# Substitutions in a minibinder against UPF0303 protein FDN13_05185

The target was UPF0303 protein FDN13_05185, from Clostridiaceae.

Target sequence: MEKLEIKLNEIEKQEKELQFDYFSSDSALKIGLIIIEKAKILSKPIAIDITKNSNKLFYYSFDGASPDNYEWIKRKNNVVNRFFRSSLYIGTKLKLINKTIEEKYLISSKEYAPFGGAFPIIIKNTGVVGTITVSGLSQEEDHNLVVESIKEYLKLLQNNKE

Starting binder sequence: RDIIERLLEDDDFERFFEILEEVFSDSGNPNPKIYFYDDDGEVVVLNPEELRKLREKYEEERQ

The two are predicted to dock like this:
């Protein structure tokens, strides 16, 4: 239980720090490619979806990824779009209080998957406008792959301004 | 205007192109594709043929 509270605080910090000045089709392409690069180093098949304002900006599915990954992506995205928090944050919060999403929020687990892998696209001074999502690994691995790819993208933006 | 043309002009093009080459050269997928939407909302599909054309265009523009 103490470890779950630490995990929630870590995810909150990620959501506060990993925000964008803007998010365009170019942003989605570059982040998607960084995710692919990191996933290939891990030798793990995944599916990747980046969506802004309900418009898909990037999609790729590795050979060997399950057809079910697309359905997982949809349900993880629904969590972010409803709660404006990462799907891992909501899942960790539910685990901490020992409740299902149905018990706590009175919504269907058929439509909402509170498991790591979907991260909000947060525009500074605007709010959540979309999702960056991976499916195909463990929920923590899916989440971390997204987070580390956003960190690298933001670092690239900083380096190009130098 | 074209997302692919903007990628060609990106300072990090070589890195992103290398990622694309790895996707299309080493996968077990005989017909790999990447889907994304440009600024006009049209689907762009990258495949091995389009990737080769992109490399040729990049090399020409560096001269």
């Amino acid at each position: 239980m103490e470890k779950l509270e630490i995990k929630l605080n870590e995810i909150e910090k990620q959501e506060k720090e990993l925000q964008f000045d803007y998010f365009s089709s170019d942003s989605a392409l570059k982040i998607g490619l960084i995710i692919i690069e990191k996933a290939k180093i891990l030798s793990k098949p995944i599916a990747i979806d980046i969506t802004k304002n309900s418009n898909k900006l990037f999609y790729y599915s590795f050979d060997g990824a399950s057809p079910d990954n697309y359905e997982w992506i949809k349900r993880k995205n629904n969590v972010v779009n409803r709660f404006f928090r990462s799907s891992l944050y909501i899942g960790t919060k539910l685990k901490l209080i020992n409740k299902t999403i149905e018990e706590k929020y009175l919504i269907s687990s058929k439509e909402y998957a509170p498991f790591g892998g979907a991260f909000p696209i947060i525009i500074k001074n605007t709010g959540v406008v979309g999702t960056i999502t991976v499916s195909g690994l463990s929920q923590e691995e899916d989440h971390n792959l997204v987070v580390e790819s956003i960190k690298e993208y933001l670092k690239l933006l900083q380096n190009n301004k130098e | 205007r074209d997302i692919i043309e903007r990628l060609l002009e990106d300072d990090d093009f070589e890195r992103f192109f290398e990622i694309l080459e790895e996707v299309f050269s080493d996968s077990g997928n005989p017909n790999p594709k990447i889907y994304f939407y440009d600024d006009d909302g049209e689907v762009v599909v990258l495949n091995p043929e389009e990737l080769r054309k992109l490399r040729e265009k990049y090399e020409e523009e560096r001269q």

All structures and binding outcomes described here were computed, not measured.

1. I19→G, in the binder's second helix, was predicted to be damaging. Isoleucine had rested against target L33, I36 and E37, whereas the glycine variant could not be placed reliably on the target. Glycine offers no side chain for this largely nonpolar patch and also tends to weaken helices. The starting design remained the template for the next substitution.

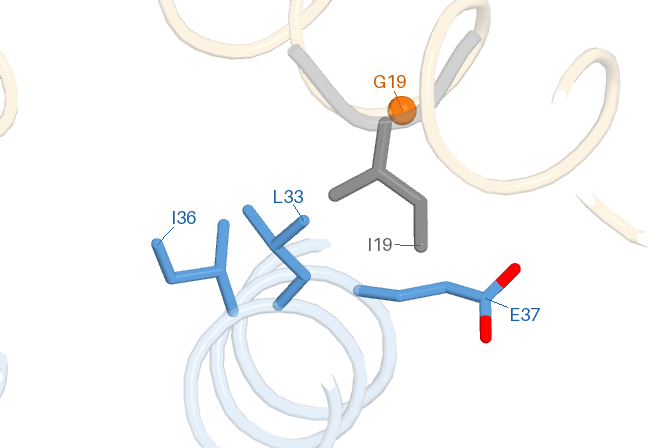
I19→G near target L33, I36 and E37, with the old side chain in gray, the new in orange and target residues in blue. Dashes in these pictures mark polar contacts in a single prediction; the text follows the consensus of the predictions, so the two can differ.

2. With I19→R, the binder was much less likely to bind, by the model. No dependable complex emerged. Although arginine could in principle pair with target E37, burying its charge beside target L33 and I36 probably cost more than it offered. I19 stayed.

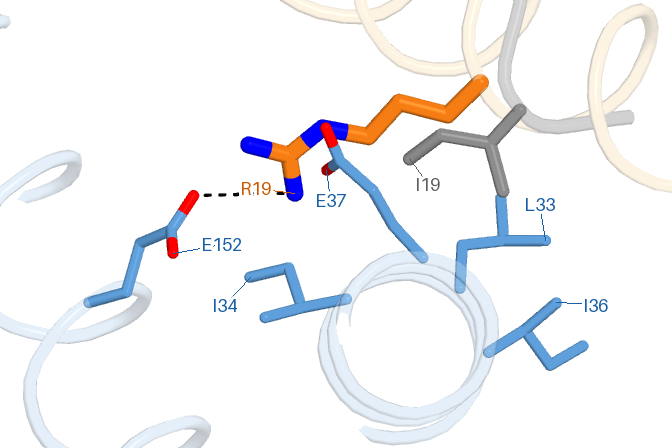
I19→R among target L33, I34, I36, E37 and E152.

3. R6→G, in the first helix, was predicted to be damaging. Arginine had lain against target D26 and formed a salt bridge with it; with glycine, the binder's position became uncertain. Losing the charge pair, loosening the helix or both could account for this, and R6 was retained.

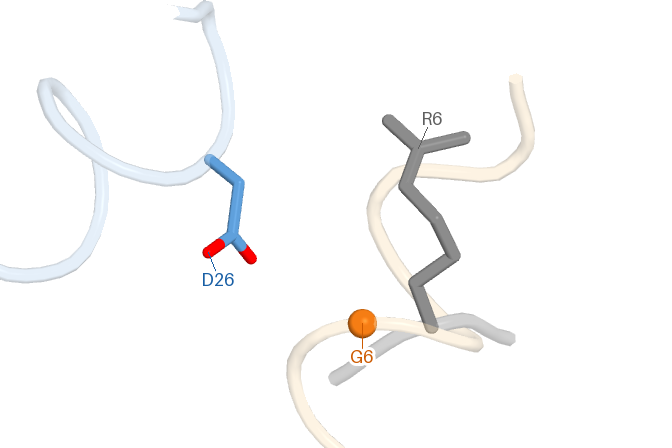
R6→G beside target D26.

4. Y37→W, on the binder's first strand, was predicted to be advantageous. Tryptophan preserved tyrosine's backbone hydrogen bonding to target L57 and its packing against target K56 and L57, while also reaching target F58 and Y59. The broader ring apparently covered enough extra surface to outweigh a lost hydrogen bond between binder N29 and target D63. This variant became the template.

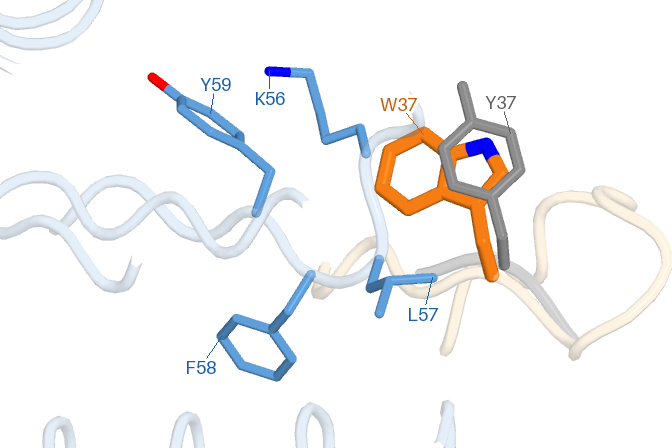
Y37→W alongside target K56, L57, F58 and Y59.

5. R6→N left the binder less likely to bind, by the model. In this template, arginine made a hydrogen bond to target S25 as well as its salt bridge to target D26. Asparagine still touched and hydrogen-bonded to D26, but supplied neither of those original bonds. Together with the glycine result, this suggested a need for length and positive charge, and arginine remained.

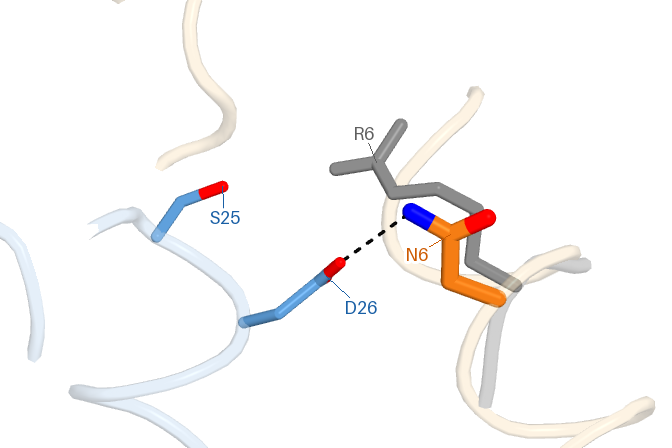
R6→N near target S25 and D26.

6. I34→Y, Y35→S and D38→Q, all on the first strand, were together predicted to be severely damaging. Binder I34 had nestled against target F58 and Y60, Y35 had paired backbones and packed with target Y59, and D38 had only grazed target S25. The variant had no reliable placement and was discarded. Crowding at 34 or loss of the ring at 35 may have upset the strand pairing, but neither was tested alone.

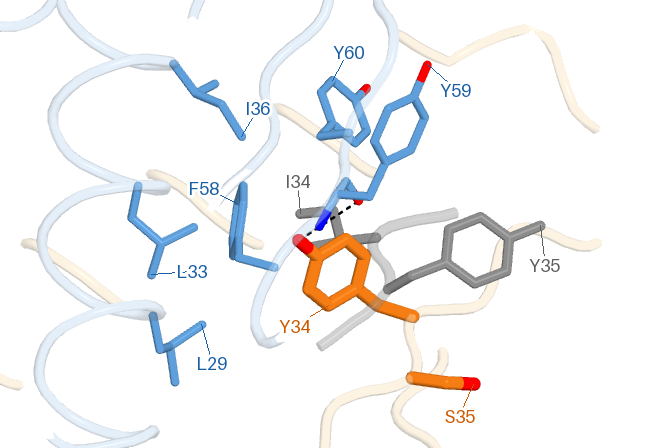
I34→Y and Y35→S with target L29, L33, I36, F58, Y59 and Y60.

7. R15→F and F16→Y in the second helix, with F36→I on the first strand, made the binder much more likely to bind, by the model. Position 15 exchanged salt bridges to target E37 and E152 for packing against target I34, E37 and L156. Y16 kept phenylalanine's contacts with target K30, L33 and I34, while binder I36 still met target L29 but no longer F58. New nonpolar contact at 15 was a plausible source of the gain, though its share could not be separated. All three entered the template.

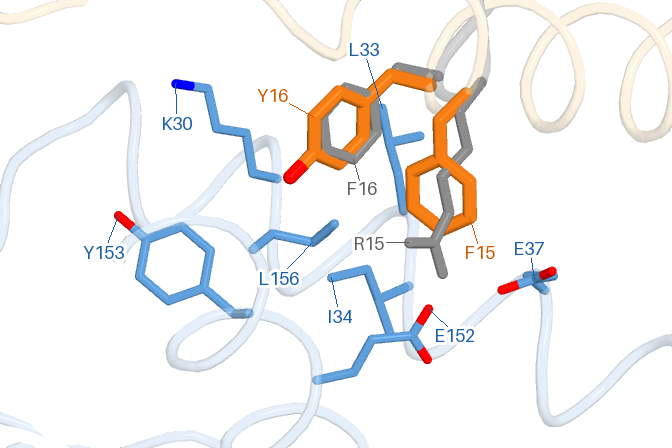
F16→Y and R15→F with target K30, L33, I34, E37, E152 and L156.

8. The model judged W37→F damaging. Like the original tyrosine, phenylalanine held the backbone pairing and touched target K56 and L57, but fell short of target F58 and Y59. An aromatic ring alone thus seemed insufficient, and the larger tryptophan was kept.

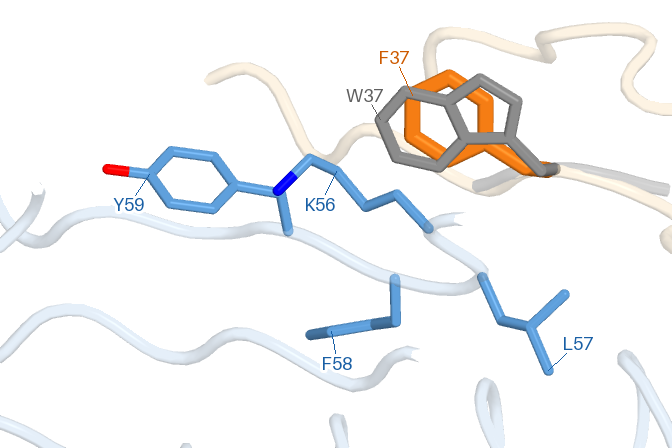
W37→F alongside target K56, L57, F58 and Y59.

9. Combining I3→V, D12→L and W37→L was predicted to be highly damaging. In the first helix, V3 touched target S25 and D26 instead of S25 and L29. Loop residue L12 replaced a hydrogen bond to target N160 with packing on L156 and N160. L37 picked up target N55 but gave up F58 and Y59, and binder L7 lost contact with target L29 and K30. The smaller side chain at 37 probably contributed, as in round 8. None was adopted.

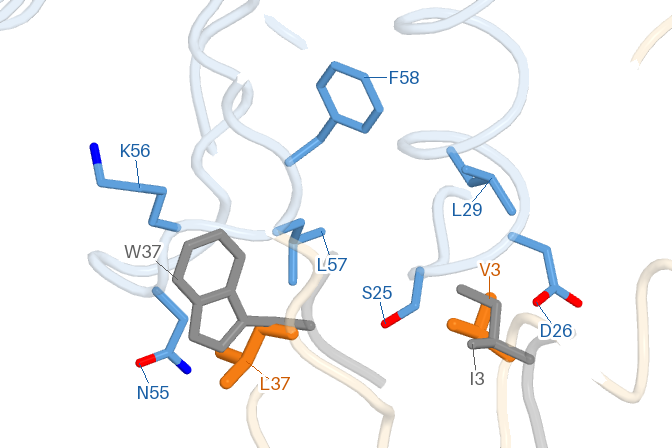
W37→L and I3→V with target S25, D26, L29, N55, K56, L57 and F58.

10. After D10→M, in the loop following the first helix, the binder was less likely to bind, by the model. Methionine lay against target L29 and K30 but could not reproduce aspartate's salt bridge to K30. Binder I3 and R6 also lost packing contacts. The charge pair appeared more valuable than added nonpolar surface, so D10 stayed.

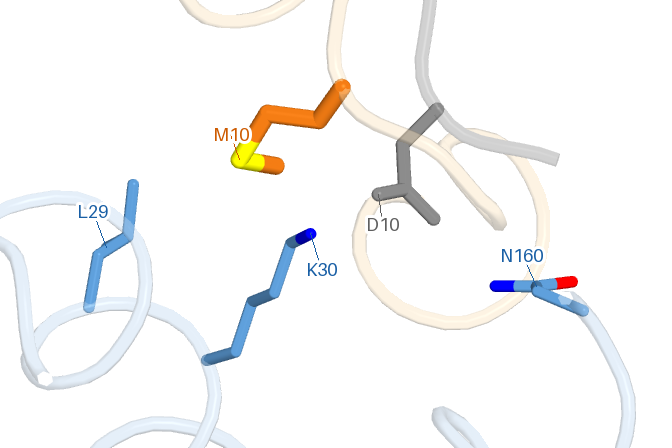
D10→M near target L29, K30 and N160.

11. D11→Q, E22→D and Y35→F were predicted to be tolerated as a group, with no clear change. Loop position 11 still touched target N160, position 22 in the second helix kept a backbone hydrogen bond with target K40, and F35 paired and packed with target Y59 as tyrosine had. These interactions evidently did not require the original side chains. The template was unchanged.

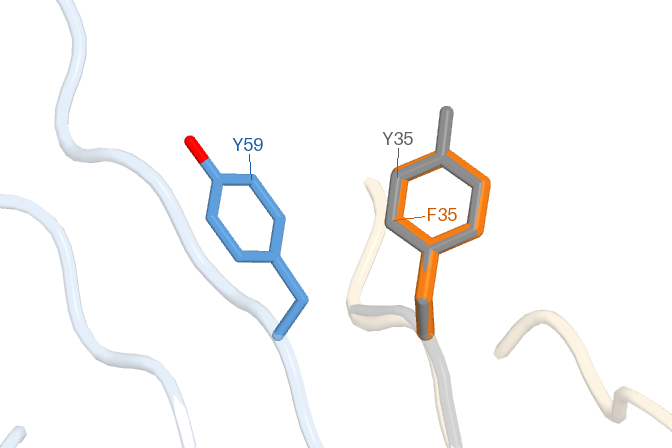
Y35→F beside target Y59.

12. L7→F, D11→P and E61→L together made the binder more likely to bind, by the model. In the first helix, F7 contacted target L29 and L33, where leucine had contacted L29 and K30. P11 continued to touch target N160, and position 61, in the third helix, made no lasting target contact in either form. Binder D39 gained packing against target S25. A better nonpolar fit at 7 or a stiffer loop at 11 might have helped, and the set was carried forward.

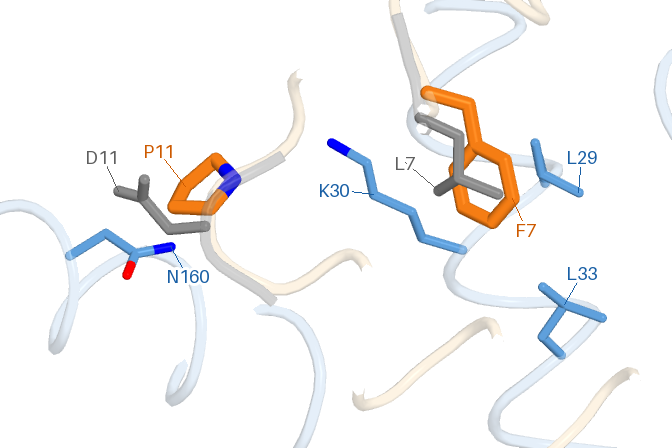
L7→F and D11→P with target L29, K30, L33 and N160.

13. For Y16→Q, I34→N and I36→V, the prediction was severely damaging. Binder Y16 had covered target K30, L33 and I34, binder I34 had met target F58 and Y60, and binder I36 had met target L29. The model could no longer settle on a complex. Placing polar amides at two largely hydrophobic sites was a likely cause, although individual effects were unresolved. The template stood.

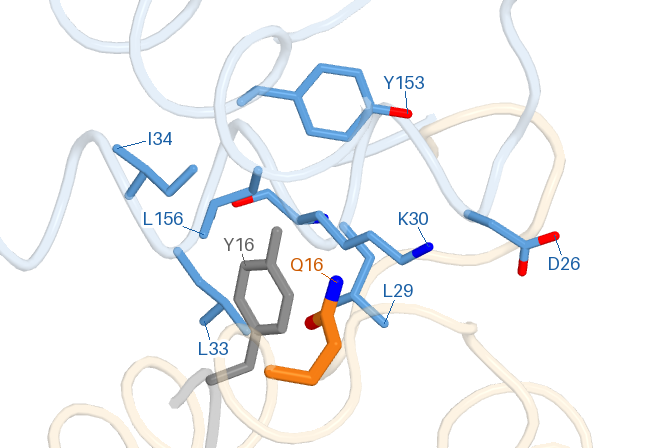
Y16→Q, overlaid on the template's pose, with target L29, K30, L33, I34, Y153 and L156.

14. L54→T, in the third helix, was predicted to be essentially neutral. Neither residue engaged the target steadily, consistent with a position outside the interface. Elsewhere, binder I36 gained contact with target F58 while binder F7 lost target L33. The substitution was not retained.

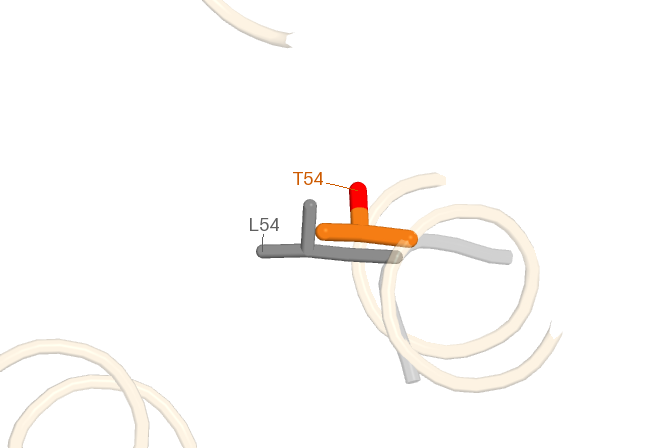
L54→T, with no target residue close enough to be drawn.

15. The loop substitutions P11→M, D12→L and D39→Q left the binder far less likely to bind, by the model. Positions 11 and 12 both lost their hold on target N160, and L12 merely brushed target L156. D39 had packed against target S24 and S25 and hydrogen-bonded to S25, including its backbone; the longer glutamine scarcely touched S25. Losing these polar anchors probably mattered, though their separate costs were unknown. The set was rejected.

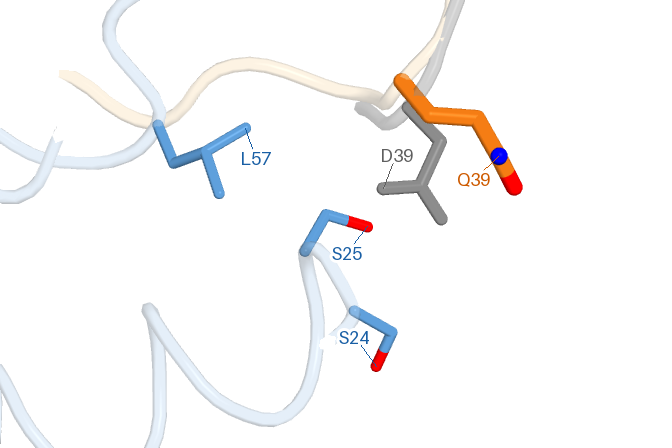
D39→Q near target S24, S25 and L57.

16. D10→Q, Y16→R and E22→T were jointly predicted to be very damaging. The template's D10 had formed a salt bridge with target K30, Y16 had packed on target K30, L33 and I34, and E22 had made a backbone hydrogen bond with target K40. No trustworthy arrangement was found for the variant. Removing a negative charge and adding a positive one near K30 may both have hurt, and the template was kept.

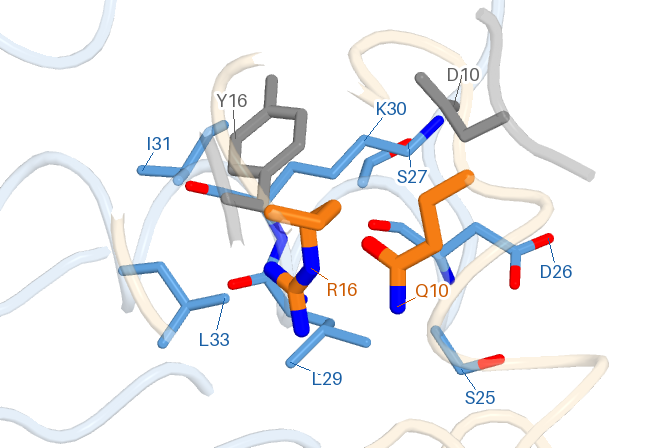
Y16→R and D10→Q, overlaid on the template's pose, with target D26, L29, K30 and L33.

17. V44→T, on the second strand, was predicted to be advantageous. Neither side chain made steady target contact, so local contacts did not explain the result. Elsewhere, binder E22 gained a salt bridge to target K40, and binder N29 reached target F62 and the backbone of D63, while binder F7, F15 and V23 lost some packing. The effect may have been indirect. T44 joined the template.

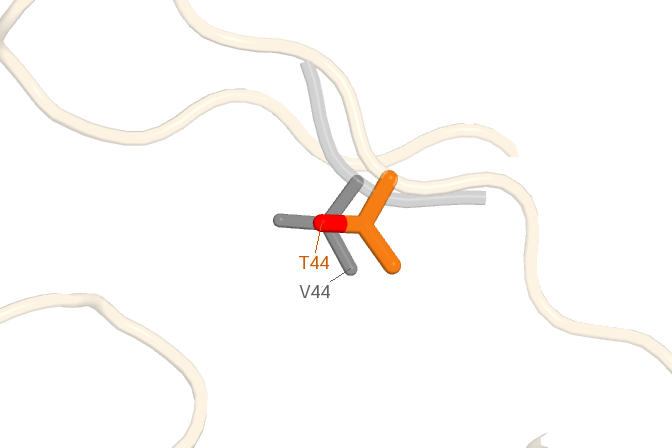
V44→T, with no target residue near enough to appear.

18. The model found I3→L tolerated, with about the same outcome as the template. Leucine touched target S25 and D26 in place of S25 and L29. Valine had made the same shift, suggesting that this shift alone did not explain the large loss in round 9. I3 remained.

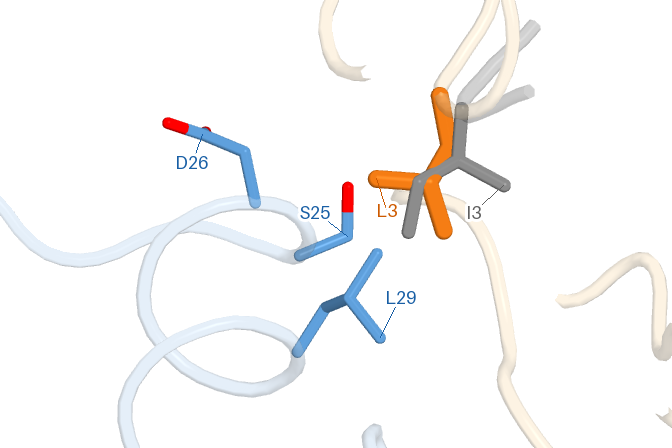
I3→L near target S25, D26 and L29.

19. With E22→D alone, the binder was less likely to bind, by the model. Glutamate, though close to the like charge of target E37, now formed a salt bridge with target K40; the shorter aspartate made only a backbone hydrogen bond. Binder N29 also lost its contacts with target F62 and D63. The same substitution had been tolerated within the round 11 group, perhaps because that template had no such salt bridge to lose. E22 was retained.

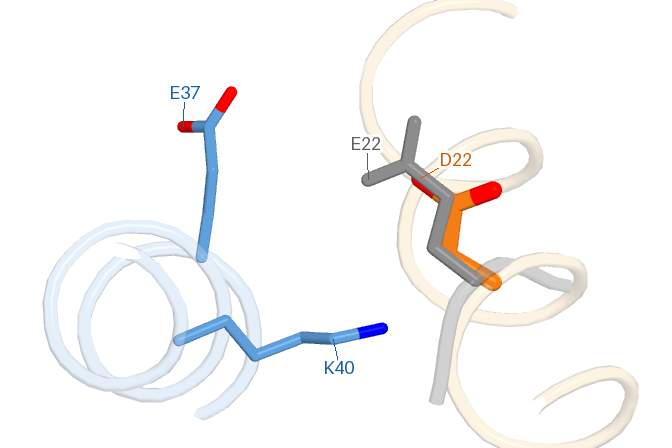
E22→D near target E37 and K40.

The best design was the template from round 17, carrying L7→F, D11→P, R15→F, F16→Y, F36→I, Y37→W, V44→T and E61→L. By the model, it was far more likely to bind than the starting design, and its interface was predicted with confidence.

Final binder sequence: RDIIERFLEDPDFEFYFEILEEVFSDSGNPNPKIYIWDDDGEVTVLNPEELRKLREKYEELRQ

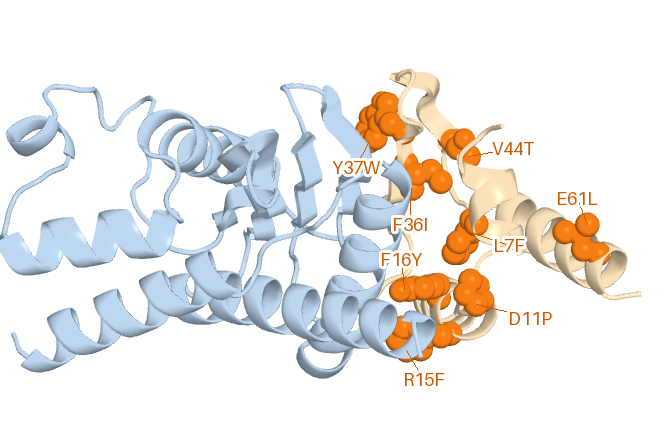
The final complex, with the target in pale blue, the binder in pale orange and side chains that differ from the start as orange spheres.

Overall, the predictions favored nonpolar coverage of the target helix bearing L29, L33, I34 and I36. Binder I19 suited this surface where glycine and arginine did not, and aromatic residues at 7, 15 and 16 were favored within combined substitutions. Along target residues 56–61, the predictions favored a paired binder strand with aliphatic side chains at 34 and 36, an aromatic ring at 35 and, most clearly, tryptophan at 37.

Around this core, the model preferred complementary charges with sufficient reach: binder R6 for target D26, D10 for target K30 and E22 for target K40. Hydrogen bonds from binder D12 to target N160 and binder D39 to target S25 also appeared worth keeping, on evidence from combined substitutions only. The predictions argued against glycine at helical contact sites, polar or charged residues in the hydrophobic core, smaller side chains at 37, and removal of the charge pairs at 6, 10 and 22.